The starting design is a 75-residue, three-helix minibinder against a bacterial phosphoglycolate phosphatase. All structures and binding effects described here are inferred by computation, not observed in experiments.

Target sequence: MSDNPLDTNFQKKNEFLIGIDSDGCAFDSMEIKHKECFIPNFINYFGLQPISKYAREAAEFTNLYSKWRGANRFISYTLALDLLEERPEVQSRNVTVPKLQGVRDWLERETKLGNPTLTAEVEKTKDADLELALKWSLAVNEMIADMVHDVPPYPNVRESLQKLDPVADMIVCSATPNEALNKEWEEHDIAQYVDAICGQEAGSKKETLGQAKACGYEAEKVLMIGDAPGDMKAAEAVGALFYPINPGAEEASWERFIGEACDKFLKGEYAGEYQAKVIAEFDSYLPELPPWKR

Starting binder sequence: MSEELRALFWEAKSLMKQARNADLEEFLEIIKRMRELFKEFDEVLEEEEDDEGESGESSYIRSRIAFWKEQLGLD

A model of the two together, with the target as the first chain:
């Protein structure tokens, strides 16, 4: 079976094309992954128990509610350590916040960030920082595999897919591996509404959205739905429109989609002023500075 | 599902749990054993695919082994 379903099974059948992200967009899965899997292991492996409240605040901001939403875990969690170290409340507790210099050096030289390349780097260098980061990252993925299930799509997702199904060709564009992605969409009986499920193996979101668009859709009839800056950039790169699911206001975003934005898109009224307003709002949900620094 | 595959699966699971609290020397030993284990698993699995049908347990175990192979980059 092809790693990229667009190569064998996809062709234009309808006037409109929808690309839709999965985690934190269709499914309420970004919250549980970070809050219940990444962050508890972050606290445990890096010895942050004495400052756990602040560790959670830093990691939640960086990964969920900032311009770094969707960044690689090794990048975003070292940023969280930086934010944590800066806090007066942390400084007053006489706690050493790990620097992880070995990880920071590795980030400068590695182009394919992930557990496989980190495993090889630990074996090669025997660097203690890299080993610690690898143990954390392996524990995170093990906990995700065990804990993250029965996480439903947001309210109005199914209904939006049902509304679009008769008039749009739809693809899932996600960085999640194909097998896990297919299982999630099938588990909740919404896989039937999409024409292709494109996970990590199918290519980047830009590549898969672009490949689908090349099947003959007009630019203003292509919409990317996503929750992170990377989703918006993918849409921009291929000349598609973008509808954000705002982090922390996902239910309201989907309610507005099904009640207003979807119809504007289908009528050719989404591009321009309406989209600009919606994107400006999205930018306000993903600030650079955390609440305690403003 | 053969007892050999089941035993290899439980060993792999135990090693991954041990890795969480391992020091560096122990961790490297675990990775070394995991490489040997995956090779052995593939050899036994190849024999069973010739002789037996697929089961839910077999599918689950294969999925878990594949998951760990990918995580460690040991395919």
């Amino acid at each position: 079976m092809s790693d990229n379903p667009l190569d064998t099974n996809f062709q234009k059948k309808n006037e409109f094309l929808i690309g839709i992200d999965s985690d934190g967009c269709a499914f309420d899965s970004m919250e549980i992954k970070h809050k219940e899997c990444f962050i508890p292991n972050f606290i445990n492996y890096f010895g942050l128990q004495p400052i756990s409240k602040y560790a959670r605040e830093a990691a939640e901001f960086t990964n969920l509610y900032s311009k770094w939403r969707g960044a690689n875990r090794f990048i975003s969690y070292t940023l969280a350590l930086d934010l944590l170290e800066e806090r007066p409340e942390v400084q007053s507790r006489n706690v050493t916040v790990p620097k992880l210099q070995g990880v920071r050096d590795w980030l400068e030289r590695e182009t394919k960030l992930g557990n496989p390349t980190l495993t090889a780097e630990v074996e090669k260098t025997k660097d203690a920082d890299l080993e610690l980061a690898l143990k954390w990252s392996l524990a995170v993925n093990e906990m995700i595999a065990d804990m993250v299930h029965d996480v439903p799509p947001y309210p109005n997702v199914r209904e939006s897919l049902q509304k679009l199904d008769p008039v749009a060709d739809m693809i899932v564009c996600s960085a999640t591996p194909n097998e896990a992605l297919n299982k999630e969409w099938e588990e909740h009986d919404i896989a039937q509404y999409v024409d292709a499920i494109c996970g990590q193996e199918a290519g980047s979101k830009k590549e898969t959205l672009g490949q689908a668009k090349a099947c003959g859709y007009e630019a203003e009839k292509v919409l990317m739905i996503g929750d992170a800056p990377g989703d918006m950039k993918a849409a921009e790169a291929v000349g598609a429109l973008f509808y954000p699911i705002n982090p922390g206001a996902e239910e309201a975003s989907w309610e507005r989609f099904i009640g207003e934005a979807c119809d504007k898109f289908l009528k050719g009224e989404y591009a321009g002023e309406y989209q600009a307003k919606v994107i400006a709002e999205f930018d306000s949900y993903l600030p650079e500075l955390p609440p305690w620094k403003r | 599902m053969s007892e050999e595959l089941r035993a290899l699966f439980w060993e792999a699971k135990s090693l991954m749990k041990q890795a969480r609290n391992a020091d560096l020397e122990e961790f490297l030993e675990i990775i070394k054993r995991m490489r040997e284990l995956f090779k052995e698993f593939d050899e036994v699995l190849e024999e069973e695919e010739d002789d037996e049908g697929e089961s839910g347990e077999s599918s689950y175990i294969r999925s878990r082994i594949a998951f760990w192979k990918e995580q460690l980059g040991l395919d």

The binder rests on a mostly helical surface. On its second helix, Leu24, Phe27 and Leu28 pack against target residues between Glu123 and Leu138, and Arg35 forms a salt bridge with target Glu123. On its third helix, Arg64 and Trp68 engage target Glu142, Gln71 hydrogen-bonds to target Asn115 and Asn141, and Leu72 meets target Leu138. Every substitution is made in the binder, on the parent sequence, meaning the best design so far.

## Variant 1: positions 63, 71 and 73

Serine 63 changes to lysine, glutamine 71 to methionine and glycine 73 to proline. Gln71 bonds to the target asparagines, while Ser63 and Gly73 only graze target Glu179 and Pro116, respectively. Introduced into this binder, the substitutions are a large predicted setback for binding. No reliable bound arrangement emerges. Methionine cannot replace the amide's hydrogen bonds, and proline may strain the backbone, but neither is tested alone.

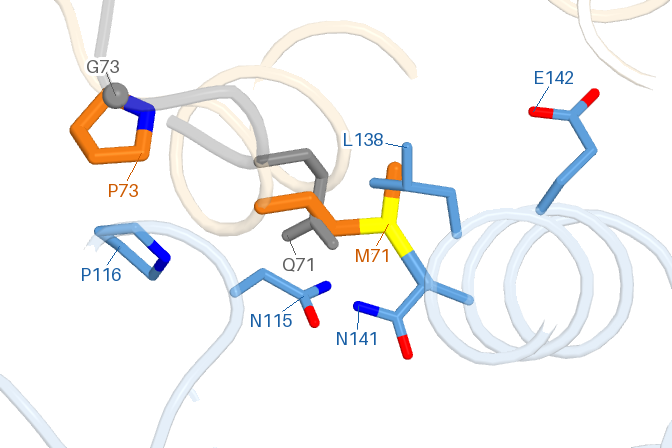
Glutamine 71 to methionine and glycine 73 to proline (old side chains gray, new orange), with target Asn115, Pro116 and Asn141 in blue. Only one of the repeated predictions is pictured each time, with dashes for its possible hydrogen bonds; the description keeps to bonds found in a majority of the models.

## Variant 2: positions 22 and 70

Alanine 22, whose backbone hydrogen-bonds to target Lys135, changes to isoleucine, and glutamate 70, which skims target Pro116 and Gln200, to aspartate. The pair is predicted to render the binder far less potent at binding the target. The backbone bond survives, Asp70 still skims Pro116, and binder Ser63 gains a hydrogen bond to target Glu179, so the contacts do not explain the drop.

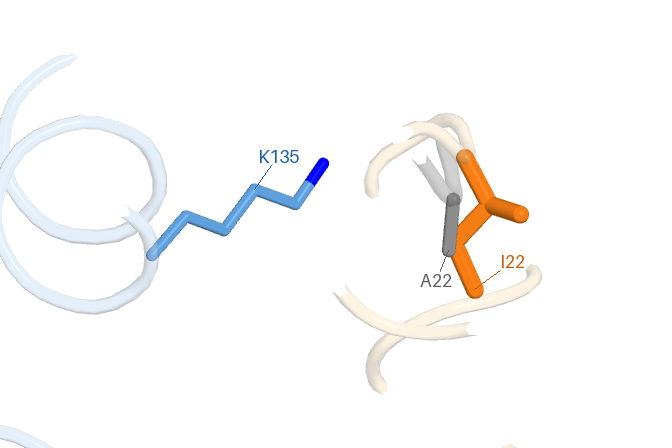
Alanine 22 to isoleucine, beside target Lys135.

## Variant 3: positions 20 and 59

Arginine 20 changes to isoleucine and serine 59 to lysine. Arg20, on the first helix, lies loosely against target Tyr45, Lys135 and Glu142, while Ser59 has no lasting contact. Swap these in and the design ends up a stronger predicted binder, becoming the parent sequence.

Ile20 packs against target Leu138 and Ala139 and makes a backbone hydrogen bond to Tyr45. Binder Met16 and Trp68 also settle against target Glu142. Since Lys59 finds no steady partner here, the likelier cause is a branched hydrocarbon covering a nonpolar patch that suits arginine poorly.

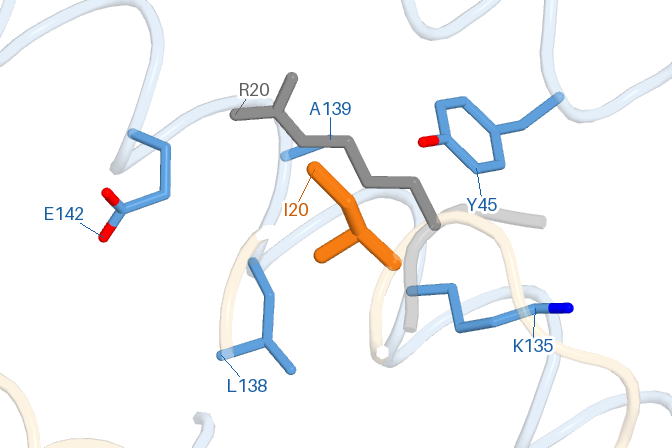
Arginine 20 to isoleucine, with target Tyr45, Leu138 and Ala139.

## Variant 4: positions 27 and 71

Phenylalanine 27, lying against target Leu134, Lys135 and Leu138, changes to leucine, and glutamine 71, bonded to target Asn115 and Asn141, to aspartate. Once both are introduced, the design becomes a tighter binder in the prediction, and both are carried forward.

Asp71 keeps the hydrogen bonds and packs against both asparagines, despite the like charge of target Glu142 nearby. Leu27 makes only light contact, but binder Ile31 now reaches target Thr119 and Glu123. The smaller side chains may let the helices seat more closely.

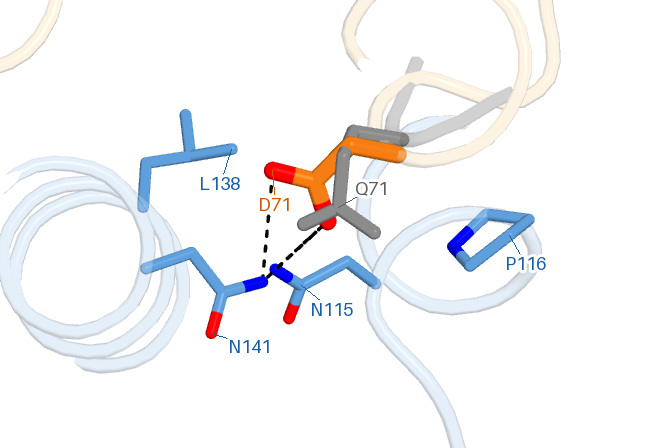
Glutamine 71 to aspartate, with target Asn115 and Asn141.

## Variant 5: positions 64, 67 and 70

On the third helix, arginine 64 changes to asparagine, phenylalanine 67 to glutamine and glutamate 70 to tyrosine. The old residues, in order, form a salt bridge with target Glu142, rest on Asn141 and brush Pro116. Under these substitutions, predicted binding is better, giving a new parent sequence.

Tyr70 packs against target Pro116 and Gln200 and hydrogen-bonds to the latter, a natural role for a hydroxyl-bearing ring. Gln67 stays on target Asn141. Asn64 gives up the salt bridge, but binder Lys13 now pairs with target Glu142 and Asp146, and binder Lys59 with target Glu186. The ring and the rearranged charges may both contribute.

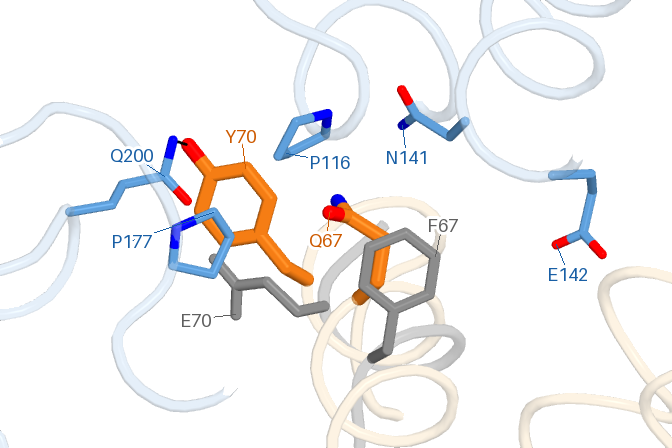
Glutamate 70 to tyrosine and phenylalanine 67 to glutamine, with target Pro116, Asn141 and Gln200.

## Variant 6: positions 28, 62 and 64

Leucine 28 changes to methionine, arginine 62 to asparagine and asparagine 64 to leucine. Leu28 rests against target Glu123, while Arg62 and Asn64 just reach target Glu179 and Ala145. The bottom line is much poorer predicted binding. The new residues make similar contacts, but binder Leu72 comes away from target Leu138, suggesting an indirect cost to packing.

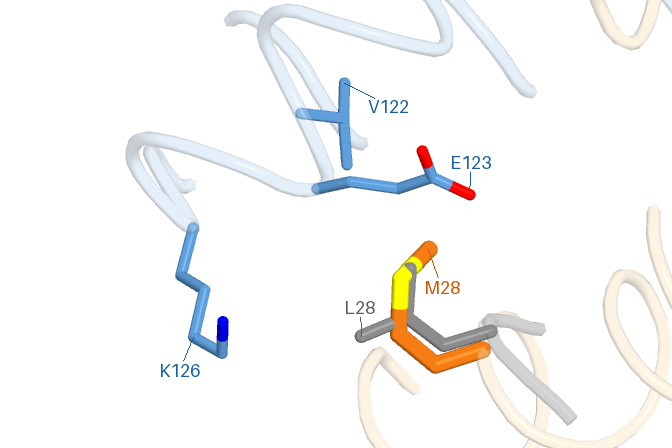
Leucine 28 to methionine, near target Val122, Glu123 and Lys126.

## Variant 7: positions 20, 60 and 62

Isoleucine 20 changes to alanine, tyrosine 60 to leucine and arginine 62 to lysine. Ile20 covers target Leu138 and Ala139, Tyr60 hydrogen-bonds to target Asp146, and Arg62 grazes target Glu179. Introduced together, these are a setback for modelled binding. Ala20 loses both the packing and the backbone bond to target Tyr45, Leu60 loses the bond to Asp146, and Lys62 remains peripheral. Alanine is probably too small for the nonpolar patch, though losing the ring at 60 may also matter.

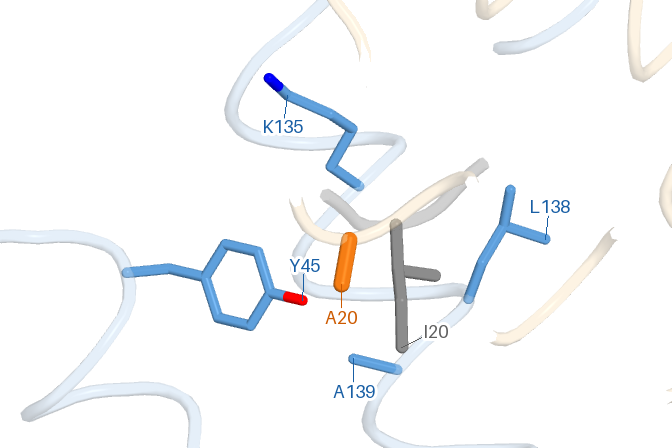
Isoleucine 20 to alanine, with target Tyr45, Leu138 and Ala139.

## Variant 8: positions 27, 71 and 72

Leucine 27 changes to alanine, aspartate 71 to serine and leucine 72 to methionine. In the parent sequence, Leu27 sits on target Lys135, Leu72 sits on target Leu138, and Asp71 bonds to target Asn115, Asn141 and, by a backbone bond, Thr119. The substitutions render the binder far less potent in computed binding. Ala27 and Met72 hold no stable contact, Ser71 loses Asn141, and binder Ile20 loses its bond to target Tyr45. Loosening at several points at once probably accounts for the decline.

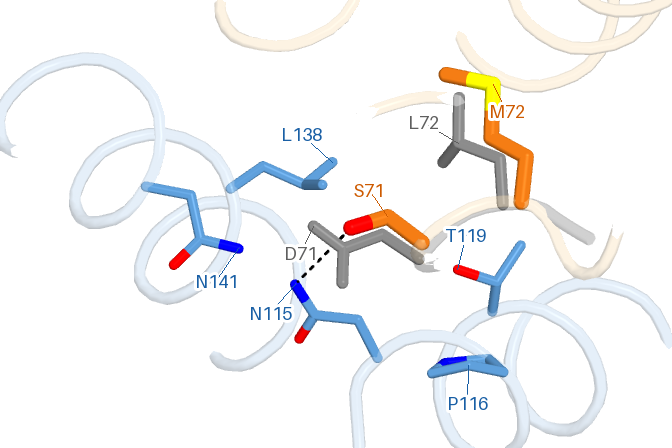
Aspartate 71 to serine and leucine 72 to methionine, with target Asn115, Leu138 and Asn141.

## Variant 9: positions 35, 60 and 71

Arginine 35 changes to isoleucine, tyrosine 60 to isoleucine and aspartate 71 to glutamate. Their polar partners on the target are Glu123, Asp146 and the asparagine pair, respectively. Swap these in and the design ends up a far weaker predicted binder, with no dependable placement on the target. Isoleucine cannot form a salt bridge, and glutamate's extra length may misplace the carboxylate, but the effects cannot be separated.

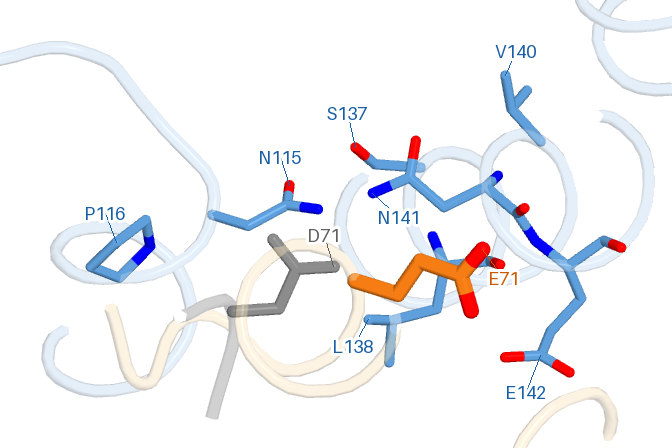
Aspartate 71 to glutamate, laid onto the earlier design's pose, with target Asn115, Asn141 and Glu142.

## Variant 10: positions 20 and 72

Isoleucine 20 changes to valine and leucine 72 to phenylalanine. Both old residues touch target Leu138. Once these are introduced, the design is expected to bind more weakly. Val20 and Phe72 keep the same partners, so the contacts offer no clear explanation. Side-chain shape may matter here as well as hydrophobicity.

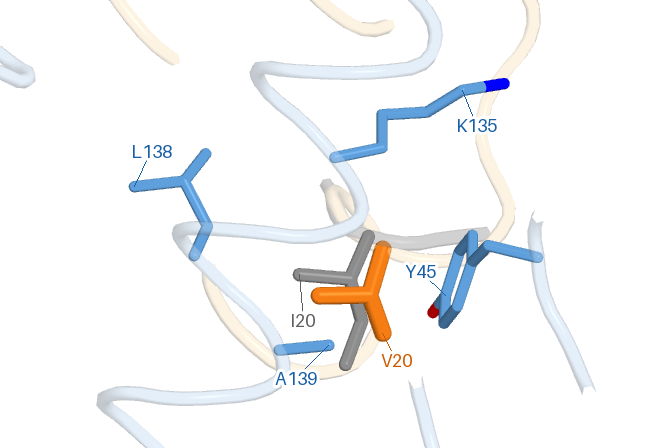
Isoleucine 20 to valine, with target Tyr45, Leu138 and Ala139.

## Variant 11: positions 27 and 31

On the second helix, leucine 27, against target Lys135, changes back to phenylalanine, and isoleucine 31, against target Thr119, changes to leucine. Under this pair, modelled binding is far worse. Phe27 reaches target Leu134 and Leu138, but Leu31 makes only glancing contact, binder Leu72 leaves Leu138, and binder Ile20 trades its hydrogen bond to target Tyr45 for packing. The bulky ring may disturb the surrounding fit, consistent with variant 4.

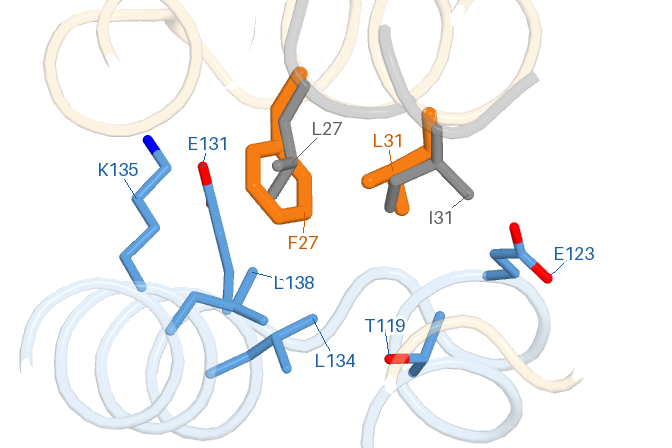
Leucine 27 to phenylalanine and isoleucine 31 to leucine, with target Thr119, Leu134, Lys135 and Leu138.

## Variant 12: positions 59 and 60

Lysine 59 changes to isoleucine and tyrosine 60 to phenylalanine. Lys59 lies along target Lys183 and pairs with Glu186, while Tyr60 bonds to target Asp146. The bottom line is predicted binding essentially unaffected, and the parent sequence stays. Ile59 retains the packing, but the salt bridge and hydrogen bond disappear. They may be worth little, as is common where water competes for polar groups.

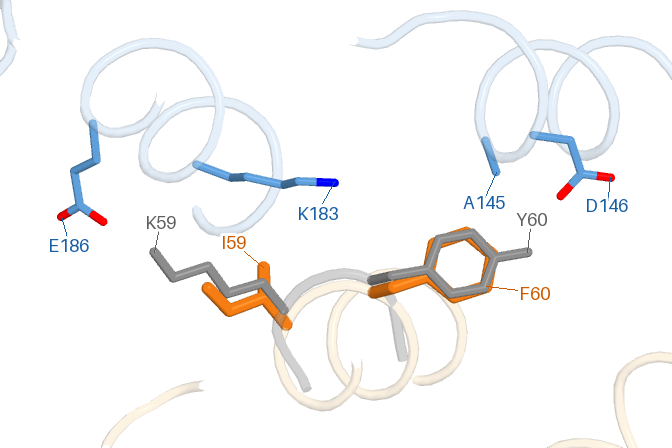
Lysine 59 to isoleucine and tyrosine 60 to phenylalanine, with target Asp146, Lys183 and Glu186.

## Variant 13: positions 24, 70 and 72

Leucine 24 changes to tyrosine, tyrosine 70 to glutamine and leucine 72 to valine. Leu24 contacts target Lys126 and Glu131, Tyr70 target Pro116 and Gln200, and Leu72 target Leu138. Introduced into the parent sequence, these are a major setback for computed binding. Tyr24 adds contact with target Val122, but Gln70 only skims the surface and Val72 no longer packs against Leu138. The losses on the third helix probably outweigh that addition.

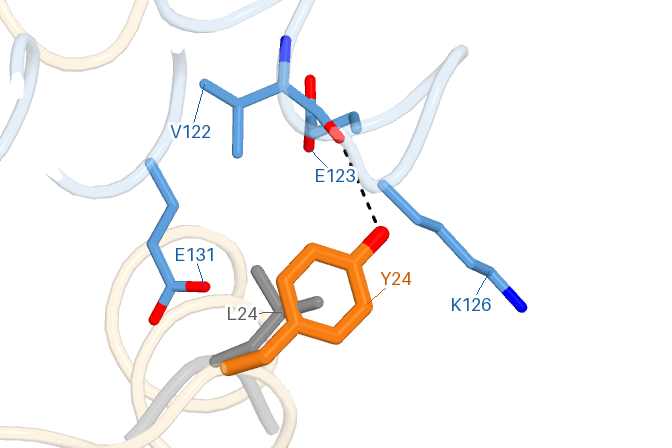
Leucine 24 to tyrosine, with target Val122, Lys126 and Glu131.

## Variant 14: positions 35 and 68

Arginine 35, paired with target Glu123, changes to lysine, and tryptophan 68, hydrogen-bonded to target Glu142, to tyrosine. These are predicted to render the binder less potent at binding. Both polar interactions persist, yet binder Met16, Ala66 and Leu72 lose their packing against target Glu142, Glu179 and Leu138, respectively. Even conservative substitutions may shift how the helices sit.

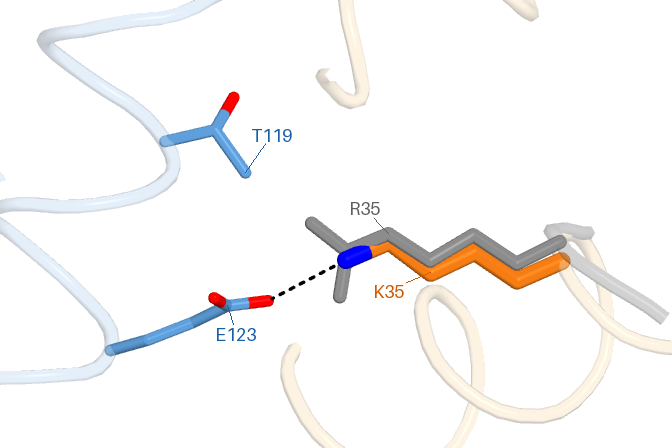
Arginine 35 to lysine, with target Thr119 and Glu123.

## Variant 15: positions 13 and 71

Lysine 13, which bridges target Glu142 and Asp146, changes to glutamine, and aspartate 71, bonded to the target asparagines, to tryptophan. Swap these in and the design ends up a much weaker binder by prediction, with no trustworthy bound position. Glutamine removes a complementary charge, and tryptophan is probably too bulky for its site. Either could be responsible.

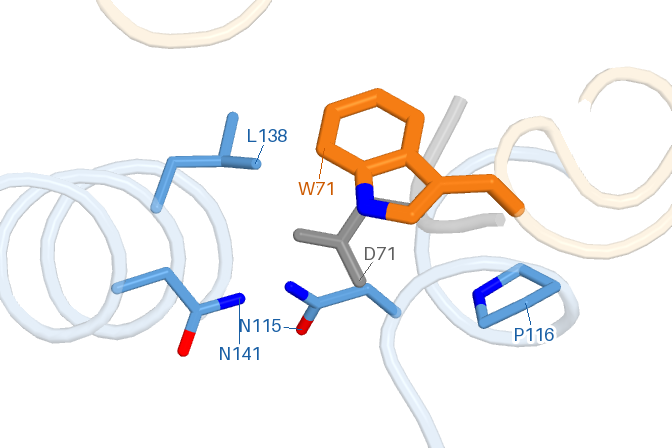
Aspartate 71 to tryptophan, with target Asn115, Leu138 and Asn141.

## The resulting design and the target's preferences

Variant 5 is the best overall, with far better predicted binding than the start. It carries arginine 20 to isoleucine, phenylalanine 27 to leucine, serine 59 to lysine, arginine 64 to asparagine, phenylalanine 67 to glutamine, glutamate 70 to tyrosine and glutamine 71 to aspartate.

Final binder sequence: MSEELRALFWEAKSLMKQAINADLEELLEIIKRMRELFKEFDEVLEEEEDDEGESGESKYIRSNIAQWKYDLGLD

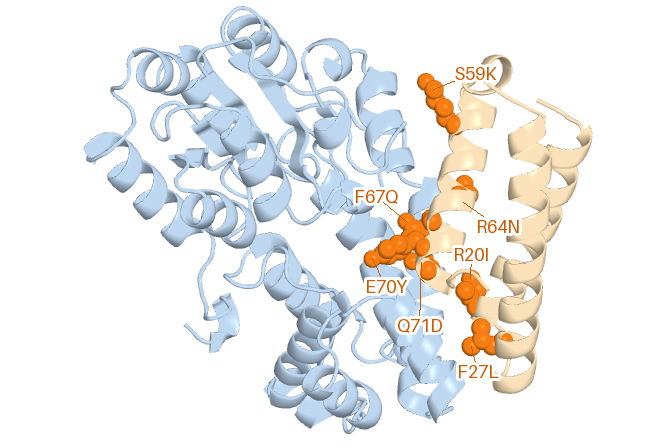
The whole final complex, with the target pale blue, the binder pale orange and side chains that differ from the start as orange spheres.

Because every variant combines substitutions, preferences at single positions remain inferences. The predictions favor medium-sized aliphatic side chains at the heart of the interface: binder Ile20 and Leu72 around target Leu138, Leu27 on target Lys135 and Ile31 on target Thr119. They also favor a compact hydrogen-bond acceptor, aspartate, at binder position 71 for target Asn115 and Asn141, and tyrosine at 70 for target Pro116 and Gln200. The target's acidic Glu123, Glu142 and Asp146 are best met by the binder's positive Arg35 and Lys13 and hydrogen-bonding Trp68. Binder positions 59 and 60 appear able to do without their polar contacts, at least while 60 stays aromatic.

In the binder, the predictions argue against shrinking Ile20, resizing Leu27, replacing Leu72 or Tyr70, and putting serine or a longer side chain in place of Asp71. Keeping a residue's own contacts is not enough, since several variants with weaker predicted binding do so while pulling binder Leu72 away from target Leu138.